The target was a plasmid stabilization protein from Alphaproteobacteria, possibly a single domain of it. Its site was a mostly helical surface, bordered by a strand, that mixed charged side chains with hydrophobic ones. The binder was a nanobody of 122 residues, numbered here sequentially rather than by an antibody convention. All structures and binding outcomes below were computed by a model, not measured.

Target sequence: MPSVRYTRRARNDVDEIIEYIAHDNPSAAETFFHRLVGKFYDLAQSPLMGREHTEFGAEVRLLPFGNYIIFYRPETSGVIIVRVLHGARHLPAAFNSEG

Starting binder sequence: QVQLVESGGGVVQAGGSLRLSCAASGSDFRPIIKAWYRQAPGNVRRLVAAIGTVRGRTNYEDSVRGRFTISRDNAENTVSLQMNSLKPEDTAIYYCNVREYDLGPPTFGSSWGQGTQVTVSS

This is the structural model for those sequences.
């Protein structure tokens, strides 16, 4: 079965995004959460779906998701989510920062 | 599932203060928003104050801004509401609310406490 794993930074990214949305609209946060996690499992089933961007690290791939970018790496039986960042940020700086 | 227990309610004279507290318990607890709501007789439950667990951003109903302060203690897994300059219109049942999620398996939920009565007399 394909699996989804998360780095510490990725978990913190998701926490921050969900908190941000929920502050204004709790119902929207729930909808966004389910769509986001659904996309993570889509990636686990098709790990090469995103485009490779080795400037962010070996085997790192990016997939757009709404106003966000999912950074992940393929693994033997799925994917590991590395970061989830808003696409309006300066991505090289944001990727290397602590969430 | 998370269980929430409110305390600190009671009867107080107008102009007085109360501090509500909400203790959360349960395994695998990952809250994103902790909040206080209130419900006066014959009315709908309304948000009073909320605090985010990541950045600590706060939000207050206009009628309580400057009088009430929400705070959290992540080490003790509690959220508190300091209520100053209380008015008779603050009389209500106050409810603790926590919104949480889990990434594996994915769940998104909301938990409510039993409520604590606050009565402000003239």

All three binding loops of the starting design touched the target. CDR1 lay against target Ile18 and Ala22, and CDR2 followed the helix from Asp15 to His23. CDR3 covered a broader area that included target Tyr6, Arg11, Pro26 and Phe33.

Bearing the F108K substitution in CDR3, the binder was predicted to bind far less strongly. Its Phe108 had rested on target Ile18, Ala29, Glu30 and Phe33, but with lysine the model could not place the binder reliably. A flexible, charged chain was probably a poor substitute for a flat ring on this largely hydrophobic patch.

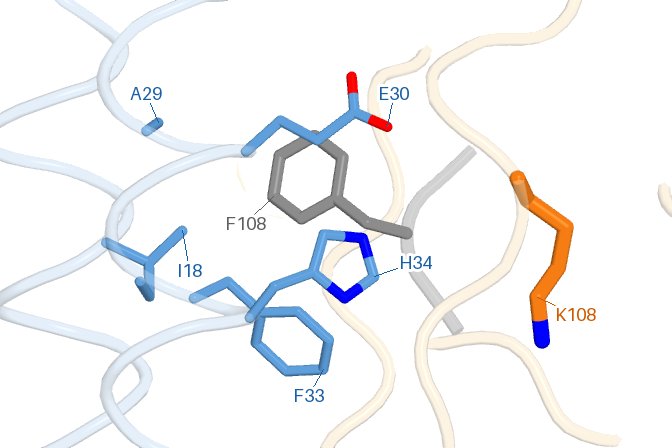
F108K laid onto the earlier design's pose near target Ile18, Ala29, Glu30 and Phe33, with the old side chain gray, the new one orange and target residues blue. Each close-up shows one of several predicted models, with close polar atoms joined by dashes; a bond that most other predictions lack is treated as absent in the text.

R57Y in CDR2 and T107S in CDR3 were evaluated together, and this variant was predicted to bind more strongly than the running best. Binder Arg57 had packed only against target His23, whereas tyrosine spread across Glu19, Tyr20 and His23. Position 107 only grazed target Phe33, before and after. The ring's wider coverage was a plausible explanation, although the pair did not separate the two effects. Both edits were carried forward.

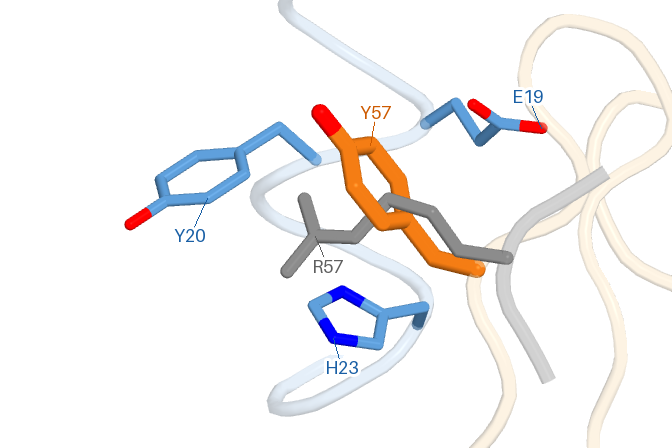
R57Y beside target Glu19, Tyr20 and His23.

G52L in CDR2 gave what was likely a far poorer binder than the running best. Leucine packed against target Glu19 and His23, where glycine had scarcely reached Glu19. However, binder Gly56 lost its backbone hydrogen bond to Glu19, and binder Ile32 and Val54 each lost a contact. The added bulk may have displaced neighboring residues, costing more than it contributed.

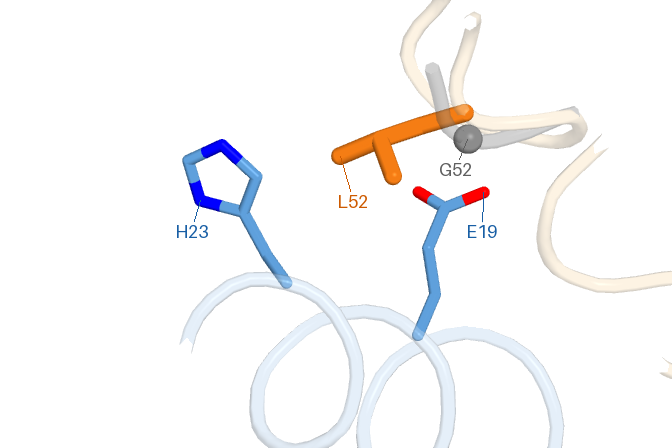
G52L beside target Glu19 and His23.

Introduced together, T58S in CDR2 and F108P in CDR3 were a large predicted setback. Binder Thr58 had only brushed target His23, while Phe108 had packed against Glu30 and Phe33. The variant yielded no dependable model of the complex. Proline removes the aromatic ring and restricts the backbone, making it the likelier cause, though neither edit was tested alone.

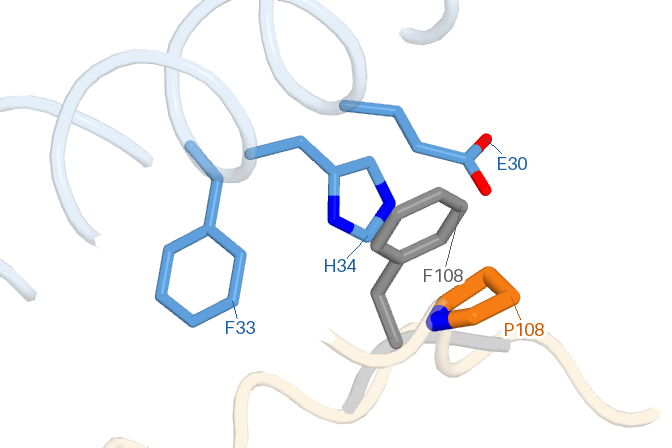
F108P near target Glu30, Phe33 and His34.

The next variant combined R55P in CDR2 with Y101M in CDR3, and its computed binding was far weaker than that of the running best. Binder Arg55 had formed a salt bridge with target Glu16 and a backbone hydrogen bond to Glu19. Proline, with neither a charge nor an amide hydrogen, kept no consistent contact. Met101 retained target Ile18 and Phe33 but exchanged Ala29 and Glu30 for Val14 and Asp15. Either edit could have been costly.

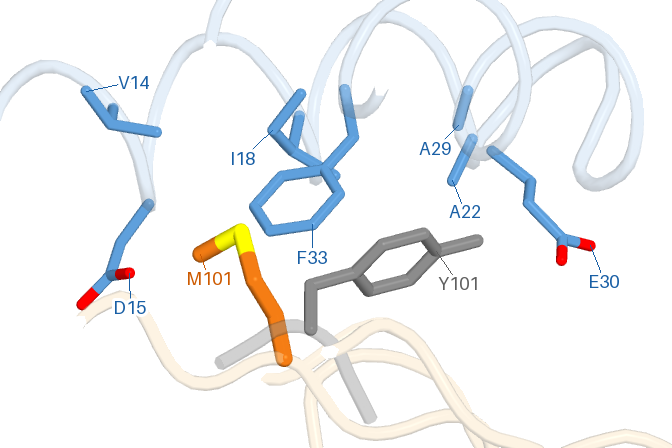
Y101M among target Val14, Asp15, Ile18, Ala29, Glu30 and Phe33.

The model estimated that I32V in CDR1, paired with F108M in CDR3, diminished binding. Valine, one carbon smaller than isoleucine, kept target Ile18 and Glu19 but no longer reached Asp15. Methionine touched Glu30 and Phe33 as phenylalanine had, though without a rigid, flat face. The loss could not be assigned to either edit from this pair.

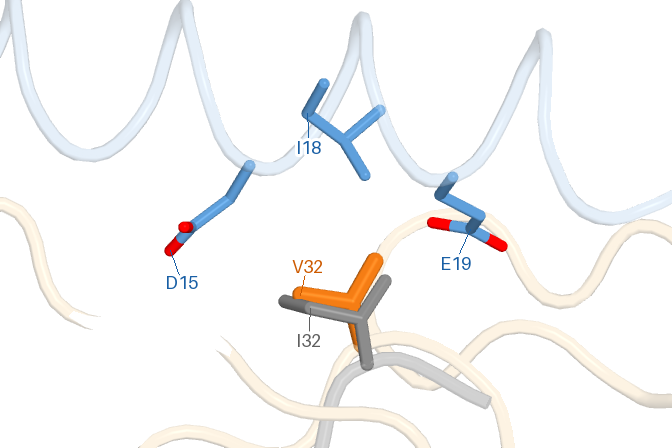
I32V beside target Asp15, Ile18 and Glu19.

Bearing I32R and I33L in CDR1, the binder was expected to hold the target less strongly. Arg32 formed a salt bridge with target Asp15 but gave up isoleucine's packing against Asp15, Ile18 and Glu19. At binder position 33, leucine touched Glu19 and Ala22 instead of Ala22 and His23. The new charge pair apparently did not compensate for the altered packing at the two positions.

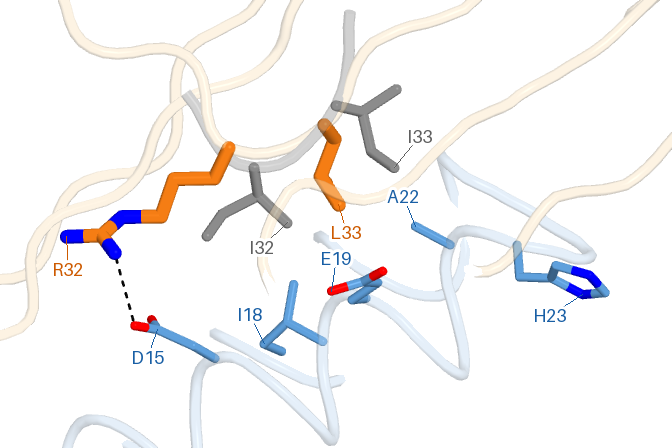
I32R and I33L beside target Asp15, Ile18, Glu19, Ala22 and His23.

I33E was evaluated alone, and this variant was predicted to bind more weakly than the running best. Binder Ile33 had packed against target Ala22 and His23, whereas glutamate made only glancing contact with Ala22. Neighboring Ile32 also lost contacts. A carboxylate was probably ill suited to a position facing alanine's methyl group, with the target's acidic Glu19 nearby.

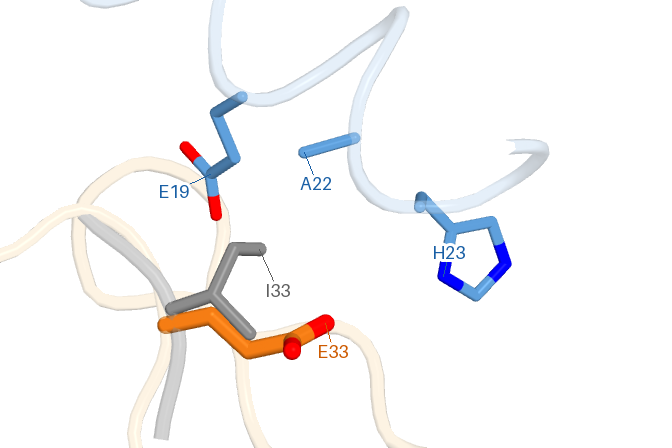
I33E near target Glu19, Ala22 and His23.

V54I in CDR2 together with F108Y in CDR3 gave what was likely a better binder than the running best. Like valine, Ile54 packed against target Asp15, Glu16 and Glu19 and kept a backbone hydrogen bond to Glu19. Tyr108 likewise preserved the ring's contacts with Glu30 and Phe33. Each edit slightly enlarged a side chain while conserving its character, but the contacts did not explain the gain. Both were carried forward.

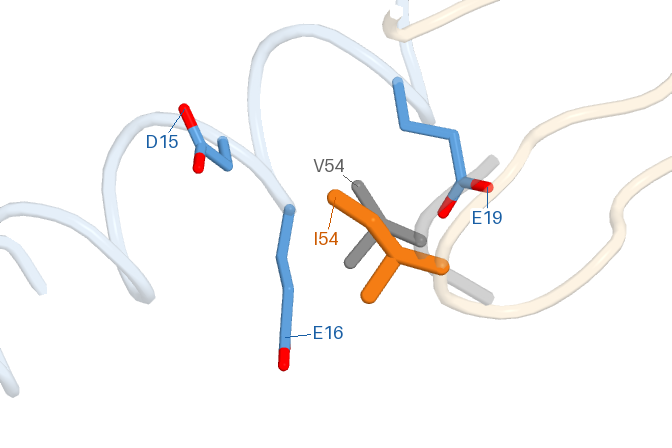
V54I beside target Asp15, Glu16 and Glu19.

Introduced into this binder, I32V and I54A were a major setback for predicted binding. Val32 again fell short of target Asp15. Ala54 retained the backbone hydrogen bond to Glu19 but lost all packing against Asp15, Glu16 and Glu19. Even acidic residues offer methylene groups for a hydrophobic side chain to lean on, and trimming both binder residues probably left those surfaces poorly covered.

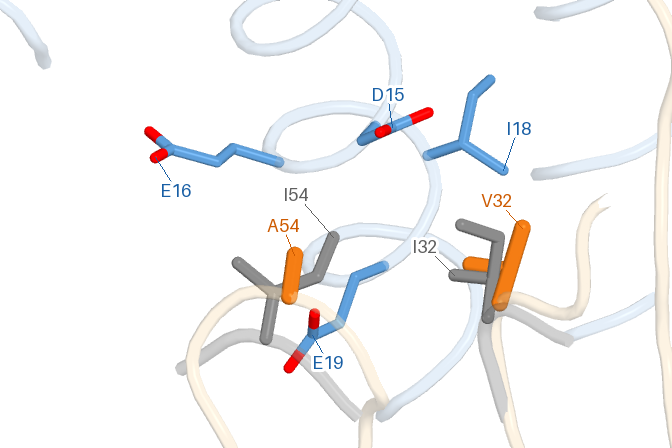
I32V and I54A near target Asp15, Glu16, Ile18 and Glu19.

The Y57R variant restored the original CDR2 residue, and its modelled binding was far weaker than that of the running best. Arginine still touched target Tyr20 and His23, but packing against Glu19 disappeared, as did the hydrogen bond from the backbone of binder Gly56. This single reversal showed that the predictions strongly favored tyrosine here, even over a positive charge near an acid, perhaps because its ring steadied the loop against the helix.

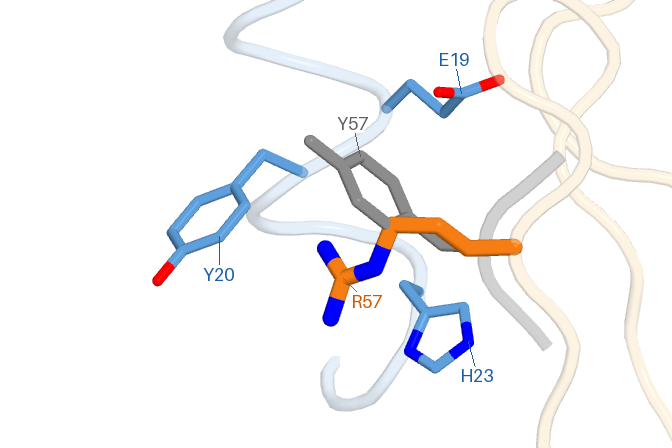
Y57R beside target Glu19, Tyr20 and His23.

The model estimated that G104D in CDR3 boosted binding. Binder Gly104 had made no lasting contact, whereas aspartate packed against target Tyr6 and formed a salt bridge with Arg11. Binder Pro106 also gained a contact with target Tyr41. The edit appeared to supply a complementary charge without sacrificing existing packing, and it was carried forward.

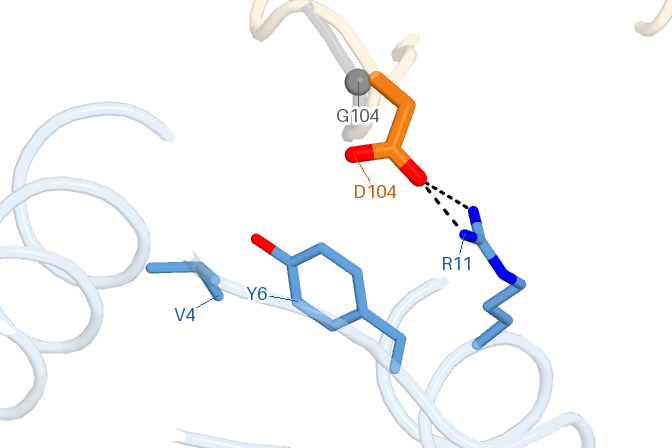
G104D near target Val4, Tyr6 and Arg11.

Bearing D28S and I32V in CDR1, the binder was predicted to bind less strongly. Position 28 had no regular partner on the target as either aspartate or serine. Val32 kept only target Ile18, losing Asp15 and Glu19, and binder Arg99 lost its salt bridge with Glu30. The contacts pointed toward position 32, although an indirect effect of Ser28 remained possible.

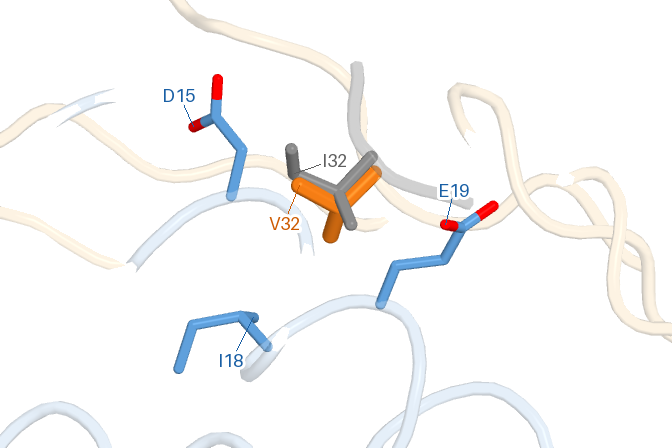
I32V near target Asp15, Ile18 and Glu19.

Evaluated by itself, I32V gave weaker computed binding than the running best. Valine touched target Ile18 and Glu19 but again missed Asp15. Binder Tyr101 meanwhile left Ala29 and Glu30 for Val14 and Asp15. Removing one carbon was thus enough to lower the prediction, suggesting that this edit had also contributed to the losses in the paired variants.

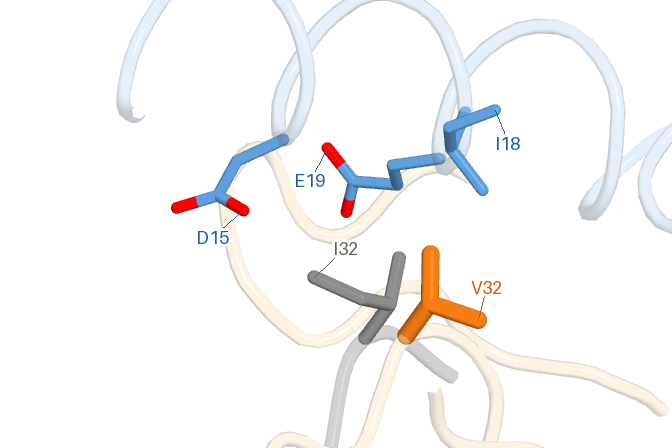
I32V alone beside target Asp15, Ile18 and Glu19.

R99Y in CDR3 gave what was likely a poorer binder than the running best. Tyrosine preserved the packing of binder Arg99 against target Pro26 but could not replace its salt bridge with Glu30. Binder Tyr101 again shifted toward Asp15. In contrast to position 57, this position seemed to benefit more from a charge than from a ring.

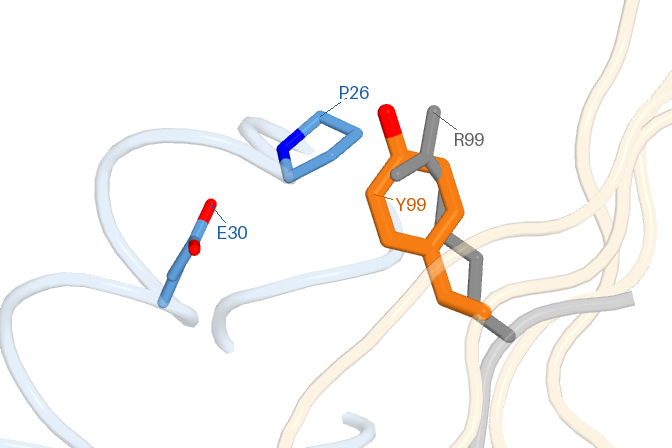
R99Y beside target Pro26 and Glu30.

Introduced into CDR3, Y101W was a predicted setback for binding. Tryptophan kept target Ile18 and Phe33, gained Glu19 and hydrogen-bonded to Asp15, but left Ala29 and Glu30. Binder Ile32 lost its packing against Asp15 and Ile18, and binder Arg30 lost a salt bridge with Asp15. The larger ring may have intruded on space that CDR1 had occupied.

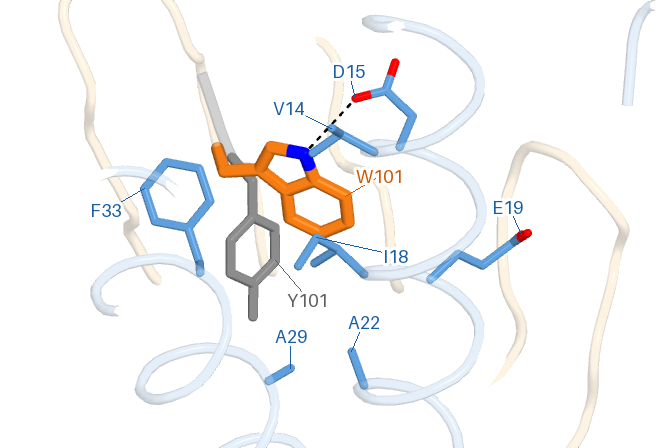
Y101W among target Asp15, Ile18, Glu19, Ala29 and Phe33.

The best design overall carried V54I, R57Y, G104D, T107S and F108Y. It was predicted to bind far better than the starting design, and its interface was modelled with confidence.

Final binder sequence: QVQLVESGGGVVQAGGSLRLSCAASGSDFRPIIKAWYRQAPGNVRRLVAAIGTIRGYTNYEDSVRGRFTISRDNAENTVSLQMNSLKPEDTAIYYCNVREYDLDPPSYGSSWGQGTQVTVSS

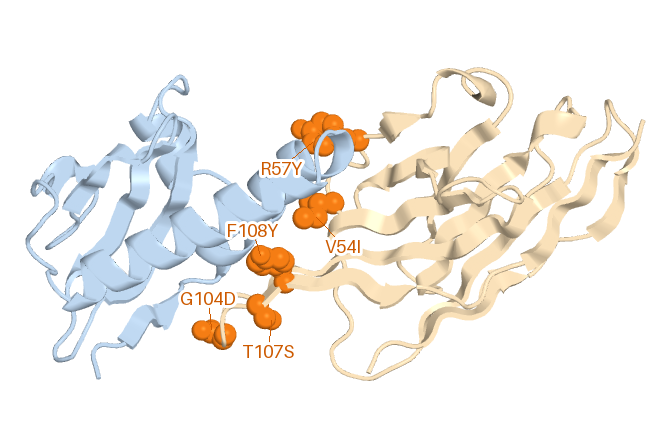
The whole final complex, with the target pale blue, the binder pale orange and side chains that differ from the start shown as orange spheres.

Against this target, the predictions favored close packing along the helical surface, supported by well-placed charges. Isoleucines at binder positions 32, 33 and 54 covered the stretch from target Asp15 to His23, and Tyr57 lay across Glu19, Tyr20 and His23. Around target Phe33, the preferred side chains were tyrosine at binder position 101 and an aromatic ring at 108. Binder Arg99 and Asp104 complemented target Glu30 and Arg11. Binder Arg55 paired with Glu16 while the CDR2 backbone hydrogen-bonded to Glu19, although Arg55 was never edited alone.

The predictions disfavored added bulk at binder Gly52 and Tyr101, a shorter side chain at 32 and probably at 54, loss of the charge at 99, and charged replacements at 33, 57 and 108. Both variants that introduced proline also fared badly, though each carried a second edit. In general, a new contact was favored when it left the neighboring interactions largely intact.